Mutating a nanobody against a bacterial antibiotic biosynthesis monooxygenase

The starting design was a 118-residue nanobody modelled against a bacterial antibiotic biosynthesis monooxygenase.

Target sequence: MTESKTRYGFTGSFKTKPGKGADMIAILLQAAESVRTAKGCHLYIISQDEKDPDNIHVFETWDSREDHDNSLKMEDSKGLIAQAMPLLEGKPQGMSLKVFGGAGLK

Starting nanobody: QWQLVESGGGLVQAGGSLRLSCTASGFTFSALVMGWYRQTAGNEREWVAFIDTDGITKYADSVKGRFTISRDNAKNTVYLQMNSLKPEDTAVYYCAALAAYSIFDFHWGQGTPVTVSS

A model of the two together, with the target as the first chain:
Amino acid sequence: MTESKTRYGFTGSFKTKPGKGADMIAILLQAAESVRTAKGCHLYIISQDEKDPDNIHVFETWDSREDHDNSLKMEDSKGLIAQAMPLLEGKPQGMSLKVFGGAGLK
Amino acid sequence: QWQLVESGGGLVQAGGSLRLSCTASGFTFSALVMGWYRQTAGNEREWVAFIDTDGITKYADSVKGRFTISRDNAKNTVYLQMNSLKPEDTAVYYCAALAAYSIFDFHWGQGTPVTVSS
């Protein structure tokens, strides 16, 4: 009996201060470039709600939860985080996922 | 399995102090940016303070000079010292954790209520 390969995923949404959605997206895309060098990251997708430009969605997949959590040691993003955290408001939502695969995942 | 557990909330008279704590597990804590948010009834959650991995802090204008965020990496804990409390500080206070390039996924506790009576 062979255990299926599963990966760690995360899906979340958060709201920015009014009119700050585009600013947040620019920050997130810059940080997404940094994640290209992170061990175990497979997808890192930034989306905006079509009906609410200040509602931002993130979808991520990683080899493991450990790789996701270890990404916290990367130094590149401090300035980006300092810009992002003050822009957040609203009720945060998020979910950790078991990822079994899909079109677009290797 | 990320877990953030807040404590230290309660009822306090105006002018008083409280210290909130948030203990993180399932993370590499020293690599987290930690923050506090608060939410009053009928309003969106607002940012209060953060502390980065180097210990650099920032505060919302409404709490500057009264609140101090700090961290103890050996105990996986972030603190919010709240002094000179005002009735306007009444809110549910939420601990938040953010990874460097996971800045796009925010991890939140369930919150600890703080009530400041006049």

All structures and effects on binding were predicted by computation, and none was measured. Residues are numbered sequentially along each chain, without an antibody numbering scheme.

Target Met85 lay against nanobody Val33, Tyr37, Phe50, Leu98 and Phe106, a patch formed by the framework and all three binding loops (CDRs). In CDR3, Tyr101 touched target Val35, Ser71 and Met74, Ile103 met target Leu28, Ile81 and Ala84, and Phe104 rested on target Leu28 and Val58. Each variant was made by mutating the best nanobody so far, called the template, and replaced it only by ranking higher.

1. Tyr101Ile with Asp105Ser ranked far higher than the starting design. Ile101 kept the contacts with target Val35, Ser71 and Met74 but lost a backbone hydrogen bond to target Tyr44, and Ser105 left target Phe10. The nanobody shifted, bringing its Phe27 onto target Leu72 and its Val33 onto target Ala82. Removing a charge from beside an aromatic ring may have helped, though neither mutation was tested alone. Both entered the template.

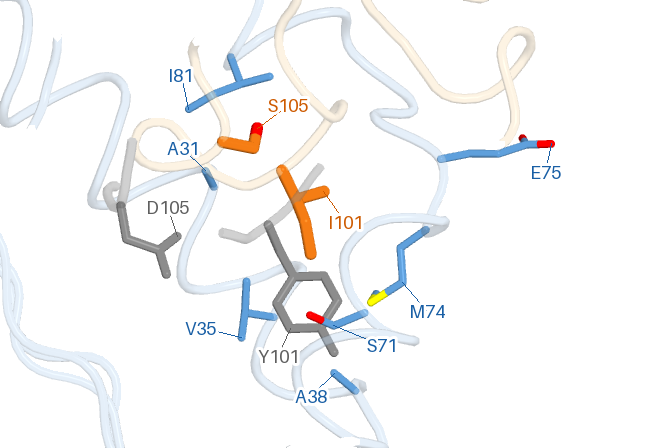
Tyr101Ile and Asp105Ser with target Val35, Ser71 and Met74, showing old side chains in gray, new ones in orange and target residues in blue. Throughout, dashed lines are the polar contacts of just the one model drawn; only those that persist from model to model count as bonds in the text.

2. Gly35Met with Lys58Gln was predicted to be strongly deleterious. In the template, Gly35 grazed target Met85 and Lys58 hydrogen-bonded to target Gln83. The variant could not be placed reliably, so crowding by the methionine and loss of that bond were only possible explanations.

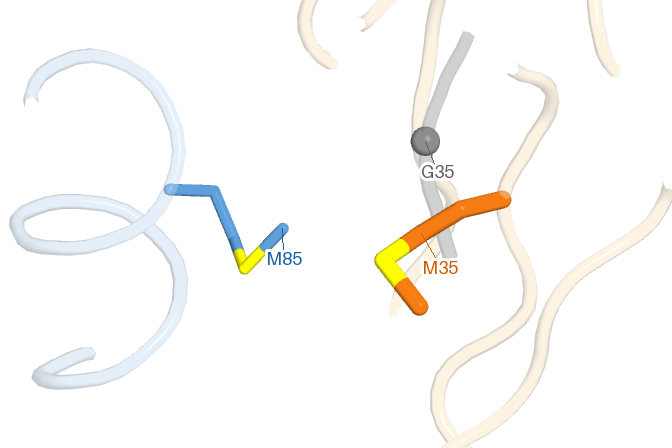
Gly35Met beside target Met85.

3. Phe27Leu with Ile103Val underperformed by a wide margin in silico. Leu27 did not maintain the ring's contacts with target Leu72 and Lys73. Val103 still touched target Phe14 and Leu28 but traded Leu88 for Ile81. Both side chains became smaller and may have covered their sites less well.

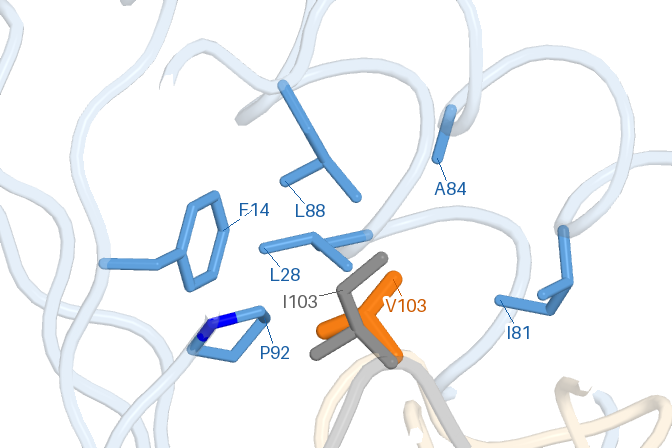
Ile103Val among target Phe14, Leu28, Ile81 and Leu88.

4. Ala97Ile with Leu98Thr ranked far lower. Ala97 had lain at the edge of target Met85, and Leu98 had covered target Ile81 and Met85. No dependable binding geometry emerged. Extra bulk at the first position or a shorter, polar side chain at the second could have disrupted this hydrophobic patch.

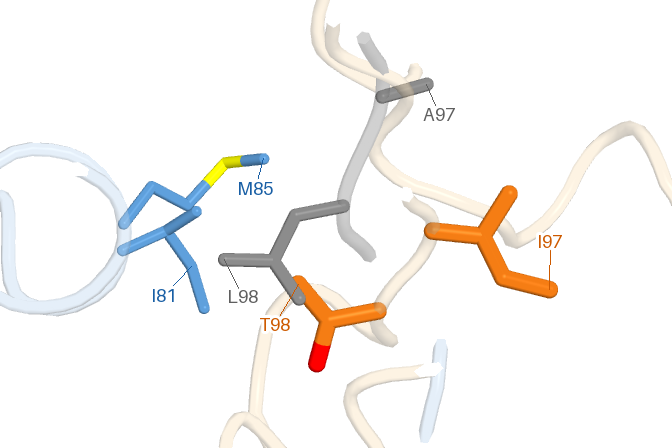
Ala97Ile and Leu98Thr with target Ile81 and Met85.

5. With Asp52Trp and Ala99Tyr, the modelled interaction became much weaker. Trp52 settled on target Ala82, which the aspartate had only brushed, and Tyr99 reached target Lys73 as well as Leu72. However, nanobody Phe27, Val33 and Trp47 lost contact with target Leu72, Ala82 and Met85, respectively. The large rings seemed to gain their contacts at the expense of existing ones.

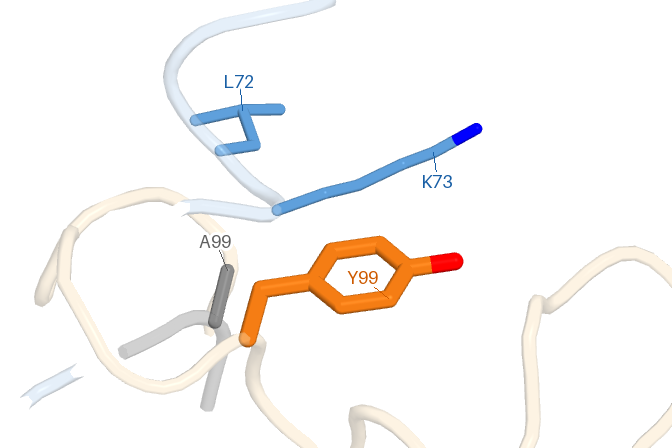
Ala99Tyr beside target Leu72 and Lys73.

6. Val33Thr with Ala100Pro was expected to reduce affinity. Thr33 stayed on target Ala82 and Met85, bringing a hydroxyl to a nonpolar surface. Pro100 kept target Asp76 but exchanged Glu75 for Met74, while nanobody Ala99 came off target Leu72. Either the added polarity or proline's constraint on the loop could have been responsible.

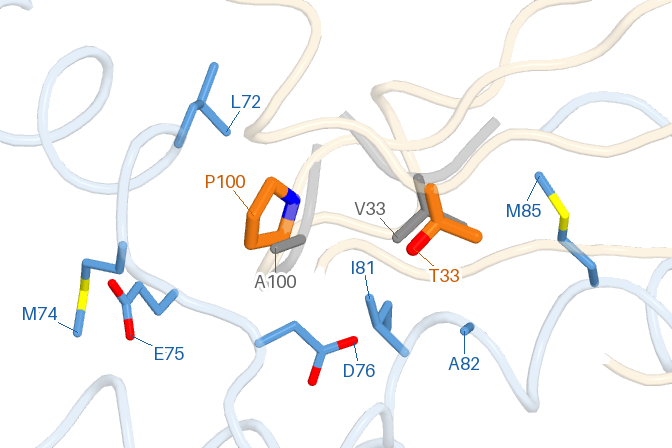
Val33Thr and Ala100Pro with target Met74, Asp76, Ala82 and Met85.

7. Phe27Tyr with Val33Asn ranked lower than the template. Tyr27 lost steady contact with target Leu72 and Lys73. Asn33 only skimmed target Ile81 and Met85, whereas valine had sat against Ala82 and Met85. Both mutations added polarity where hydrophobic packing was probably more useful.

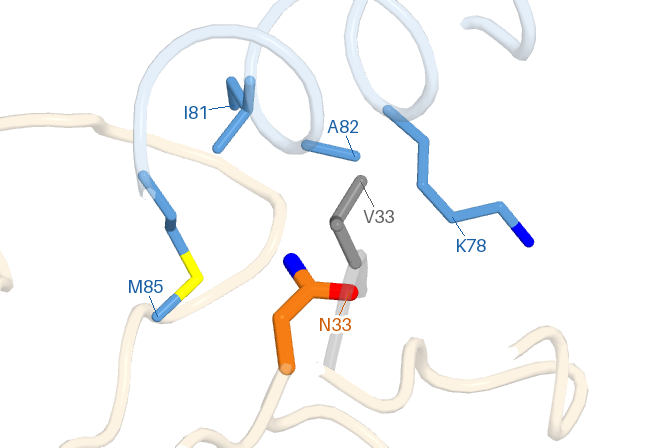
Val33Asn near target Ile81, Ala82 and Met85.

8. Ile103Pro with Ser105Asp greatly weakened the modelled interaction. Pro103 withdrew from target Phe14, Leu28 and Leu88 and merely grazed Leu72, while Asp105 came just within reach of target His68. The nanobody shifted, and its Ala99 and Ala100 lost contacts too. Vacating the hydrophobic pocket was a plausible cause, although the restored charge may have contributed.

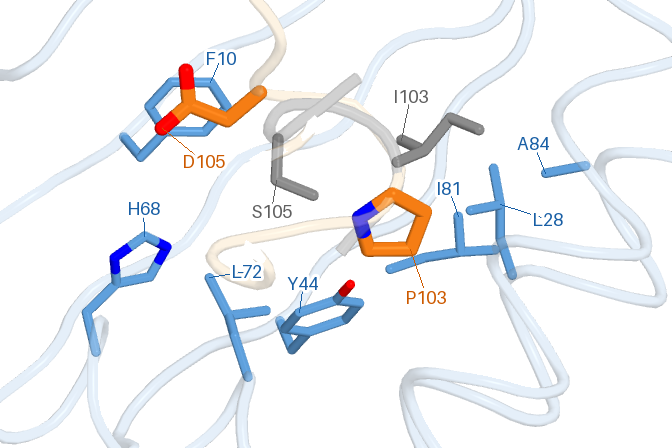
Ile103Pro and Ser105Asp with target Phe10, Leu28, His68 and Leu72.

9. Ala97Thr alone was predicted to be highly deleterious. Alanine's faint contact with target Met85 disappeared and the nanobody moved, separating its Phe27 from target Leu72 and its Val33 from target Ala82. So large an effect from so marginal a contact suggested that a small residue here supported the surrounding interface.

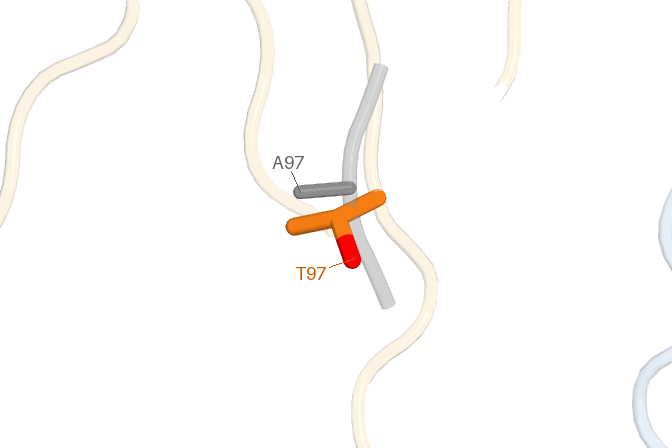
Ala97Thr, with the old nanobody superimposed on the new pose.

10. Ala31Val with Ile101Tyr was expected to enhance affinity. Val31 rested on target Lys73, which alanine had scarcely reached. The restored Tyr101 spread across target Ala31, Ser34, Val35, Met74 and Asp76, regained the backbone hydrogen bond to target Tyr44 and formed another to the backbone of target Glu75. Fuller contact at either site could explain the gain, and both mutations were carried forward.

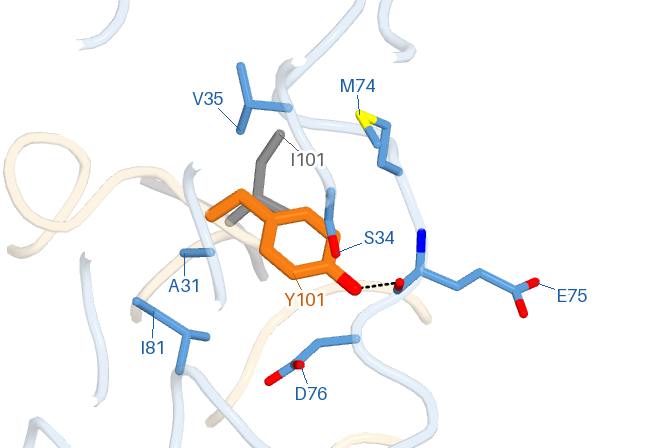
Ile101Tyr among target Ala31, Ser34, Val35, Met74, Glu75 and Asp76.

11. Phe106Trp ranked far below the new template. Phenylalanine had fitted among target Met85, Leu88, Lys91 and Pro92. With tryptophan the complex could not be modelled with confidence, perhaps because the larger ring system did not fit that space.

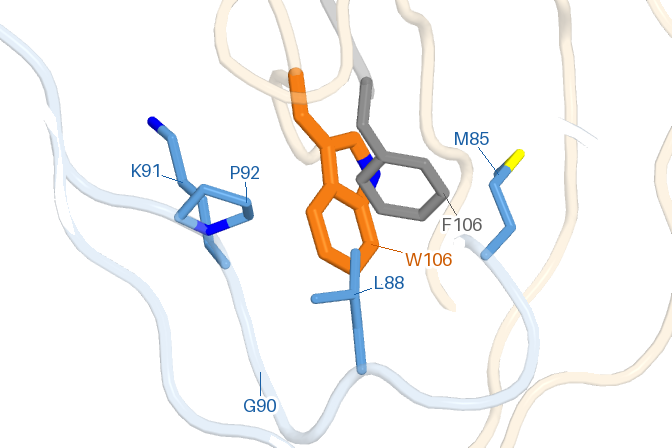
Phe106Trp with target Met85, Leu88, Lys91 and Pro92.

12. Phe104Leu outperformed the template in silico. Leucine retained target Phe10, Gly12 and Val58, gave up Ser13, Phe14, Pro92 and Gln93, and picked up Thr11 and Gly94. A compact, branched side chain apparently suited this strand surface better than a broad ring did. This variant became the template.

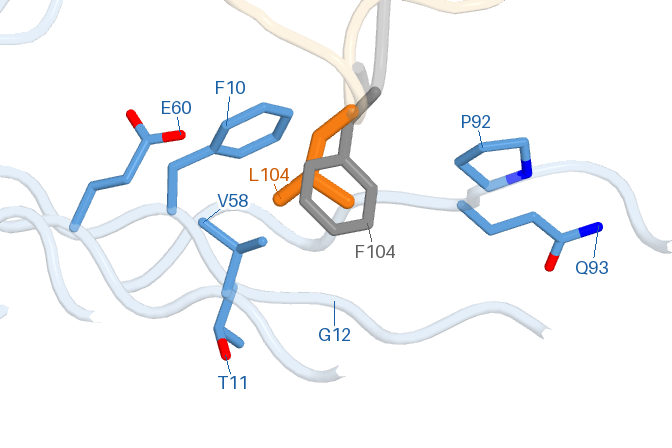
Phe104Leu against target Phe10, Thr11, Gly12 and Val58.

13. Tyr101Ile with Phe106Leu was predicted to be deleterious. Ile101 lost the hydrogen bonds to target Tyr44 and Glu75, along with packing against Ala31, Ser34 and Leu80. Leu106 held target Pro92 but no longer reached Leu88 or Lys91. Losing either aromatic ring could have accounted for the decline.

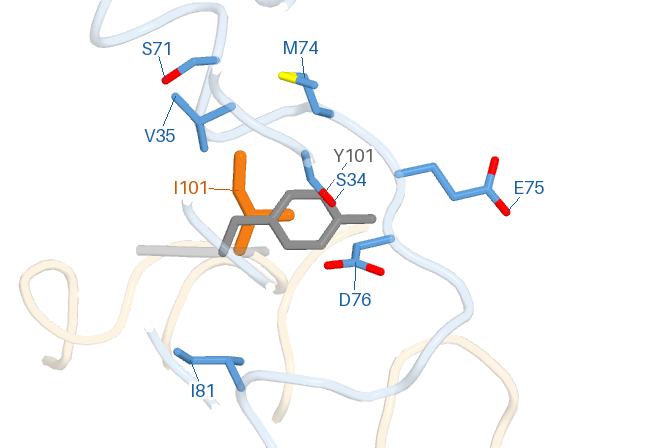
Tyr101Ile near target Ser34, Val35, Met74 and Glu75.

14. Phe27Asp with Leu104Lys was expected to reduce affinity sharply. Asp27 abandoned target Leu72 and Lys73. Lys104 formed a salt bridge with target Glu60 and a hydrogen bond to His68, but left Thr11, Gly12, Val58 and Gly94. The new polar bonds probably could not repay the lost packing at both sites and the cost of stripping water from a charge.

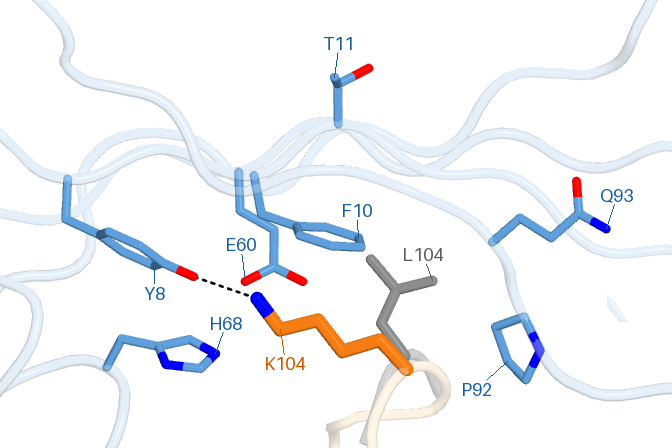
Leu104Lys with target Phe10, Glu60 and His68.

15. Gly35Val with Ser102Val underperformed severely in silico. Gly35 had lightly touched target Met85, and Ser102 had skirted target Tyr44, Glu60, Leu72 and Ile81. The variant had no trustworthy placement to inspect, but one or both sites may have lacked room for a branched side chain.

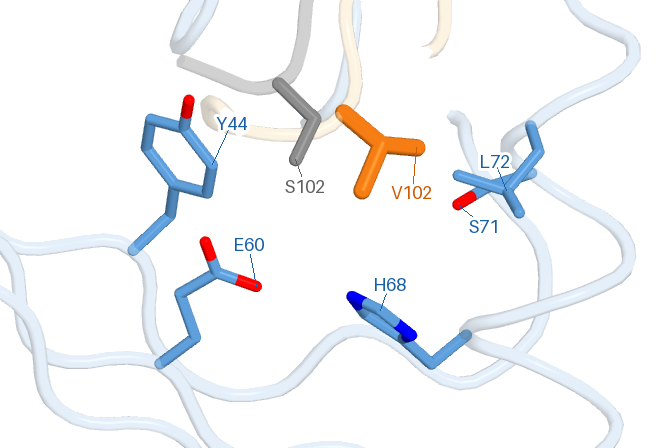
Ser102Val near target Tyr44, Glu60 and Leu72.

16. Ala100Arg made the modelled interaction weaker. Arginine kept alanine's contacts with target Met74, Glu75 and Asp76, adding a salt bridge to Glu75 and a hydrogen bond to the Met74 backbone. Meanwhile, nanobody Tyr101 lost both its packing and its hydrogen bond with target Glu75. The attractive charge pair appeared to displace a more valuable neighboring interaction.

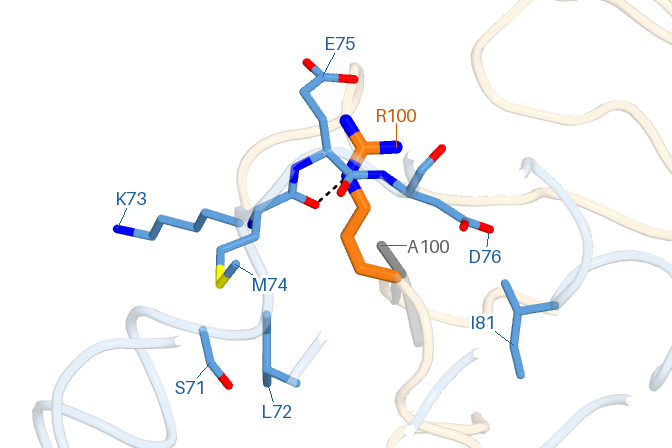
Ala100Arg beside target Leu72, Met74, Glu75 and Asp76.

17. Ile103Met ranked lower. Methionine kept target Phe14 and Leu88 but swapped Leu28 and Pro92 for Ile81 and Ala84, and nanobody Leu104 slipped off target Val58. Since both residues are hydrophobic, this pocket seemed to select for shape as well.

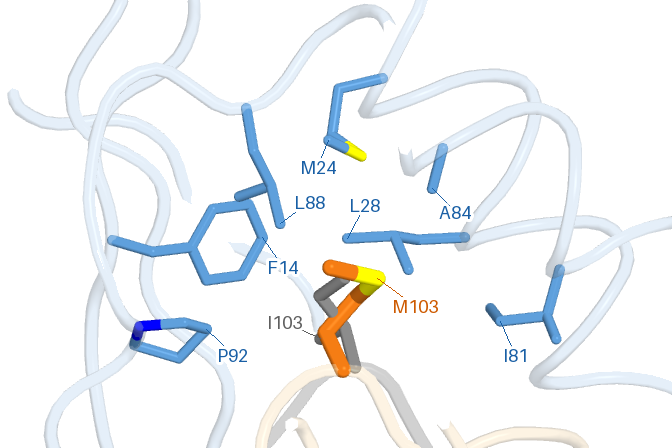
Ile103Met among target Phe14, Leu28, Ile81, Ala84 and Leu88.

18. Leu98Ala with Ile103Leu was predicted to be strongly deleterious. Ala98 hardly reached target Ile81 and Met85, which leucine had covered, and nanobody Trp47 also lost target Met85. Leu103 left target Leu28 and Pro92 for Met24, Ile81 and Ala84. Thinner packing on the helix and an altered fit in the pocket may both have mattered.

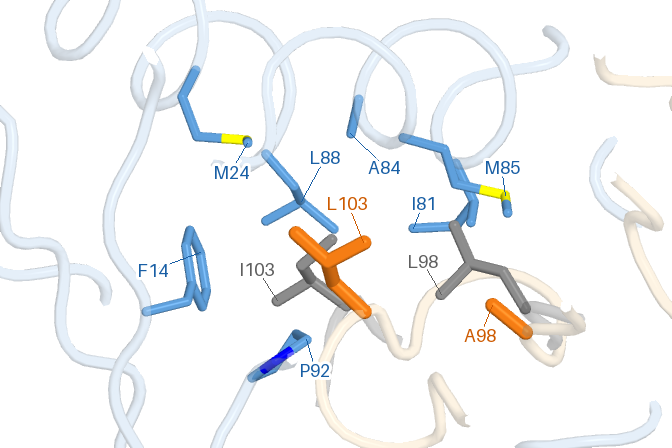
Leu98Ala and Ile103Leu with target Phe14, Met24, Ile81 and Met85.

19. Tyr101Val underperformed the template in silico. Valine preserved contact with target Val35 and Met74 and the backbone hydrogen bond to Tyr44. It lost target Ala31, Ser34, Glu75, Asp76 and Leu80, including the bond to the Glu75 backbone. This single mutation suggested that tyrosine's reach and hydroxyl were useful here.

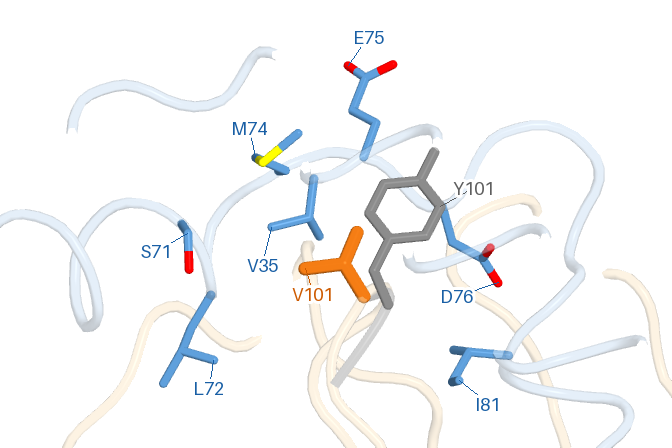
Tyr101Val near target Val35, Met74, Glu75 and Asp76.

The best design was variant 12, which ranked far higher than the start and had a confidently predicted interface. It carried Ala31Val, Phe104Leu and Asp105Ser, with position 101 returned to tyrosine. Of these mutations, only Phe104Leu was tested alone.

Final nanobody: QWQLVESGGGLVQAGGSLRLSCTASGFTFSVLVMGWYRQTAGNEREWVAFIDTDGITKYADSVKGRFTISRDNAKNTVYLQMNSLKPEDTAVYYCAALAAYSILSFHWGQGTPVTVSS

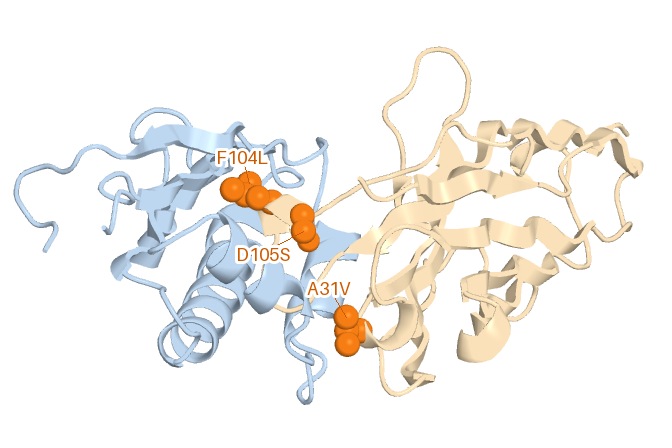
The final complex, with the target in pale blue, the nanobody in pale orange and side chains that differ from the start as orange spheres.

Against this target, the predictions favored a largely hydrophobic interface led by a closely fitted CDR3. Single mutations supported tyrosine at nanobody position 101, spanning target Val35, Met74 and Glu75, and isoleucine at 103, in the pocket of target Phe14, Leu28 and Leu88. They also supported leucine over phenylalanine at 104, against target Phe10 and Val58, and phenylalanine over tryptophan at 106, beside target Pro92.

Paired mutations gave less direct support for nonpolar nanobody Val33 and Leu98 around target Met85, where the unchanged nanobody Tyr37, Trp47 and Phe50 also sat. The same caution applied to nanobody Phe27 and Val31 near target Lys73, and to an uncharged serine at nanobody position 105.

The predictions disfavored replacing nanobody Ala97 or Ala100 with the larger residues tried, and every variant that enlarged nanobody Gly35 or Ser102 ranked far lower. They also argued against shrinking well-seated side chains such as nanobody Tyr101, and against adding salt bridges at the expense of existing packing and hydrogen bonds.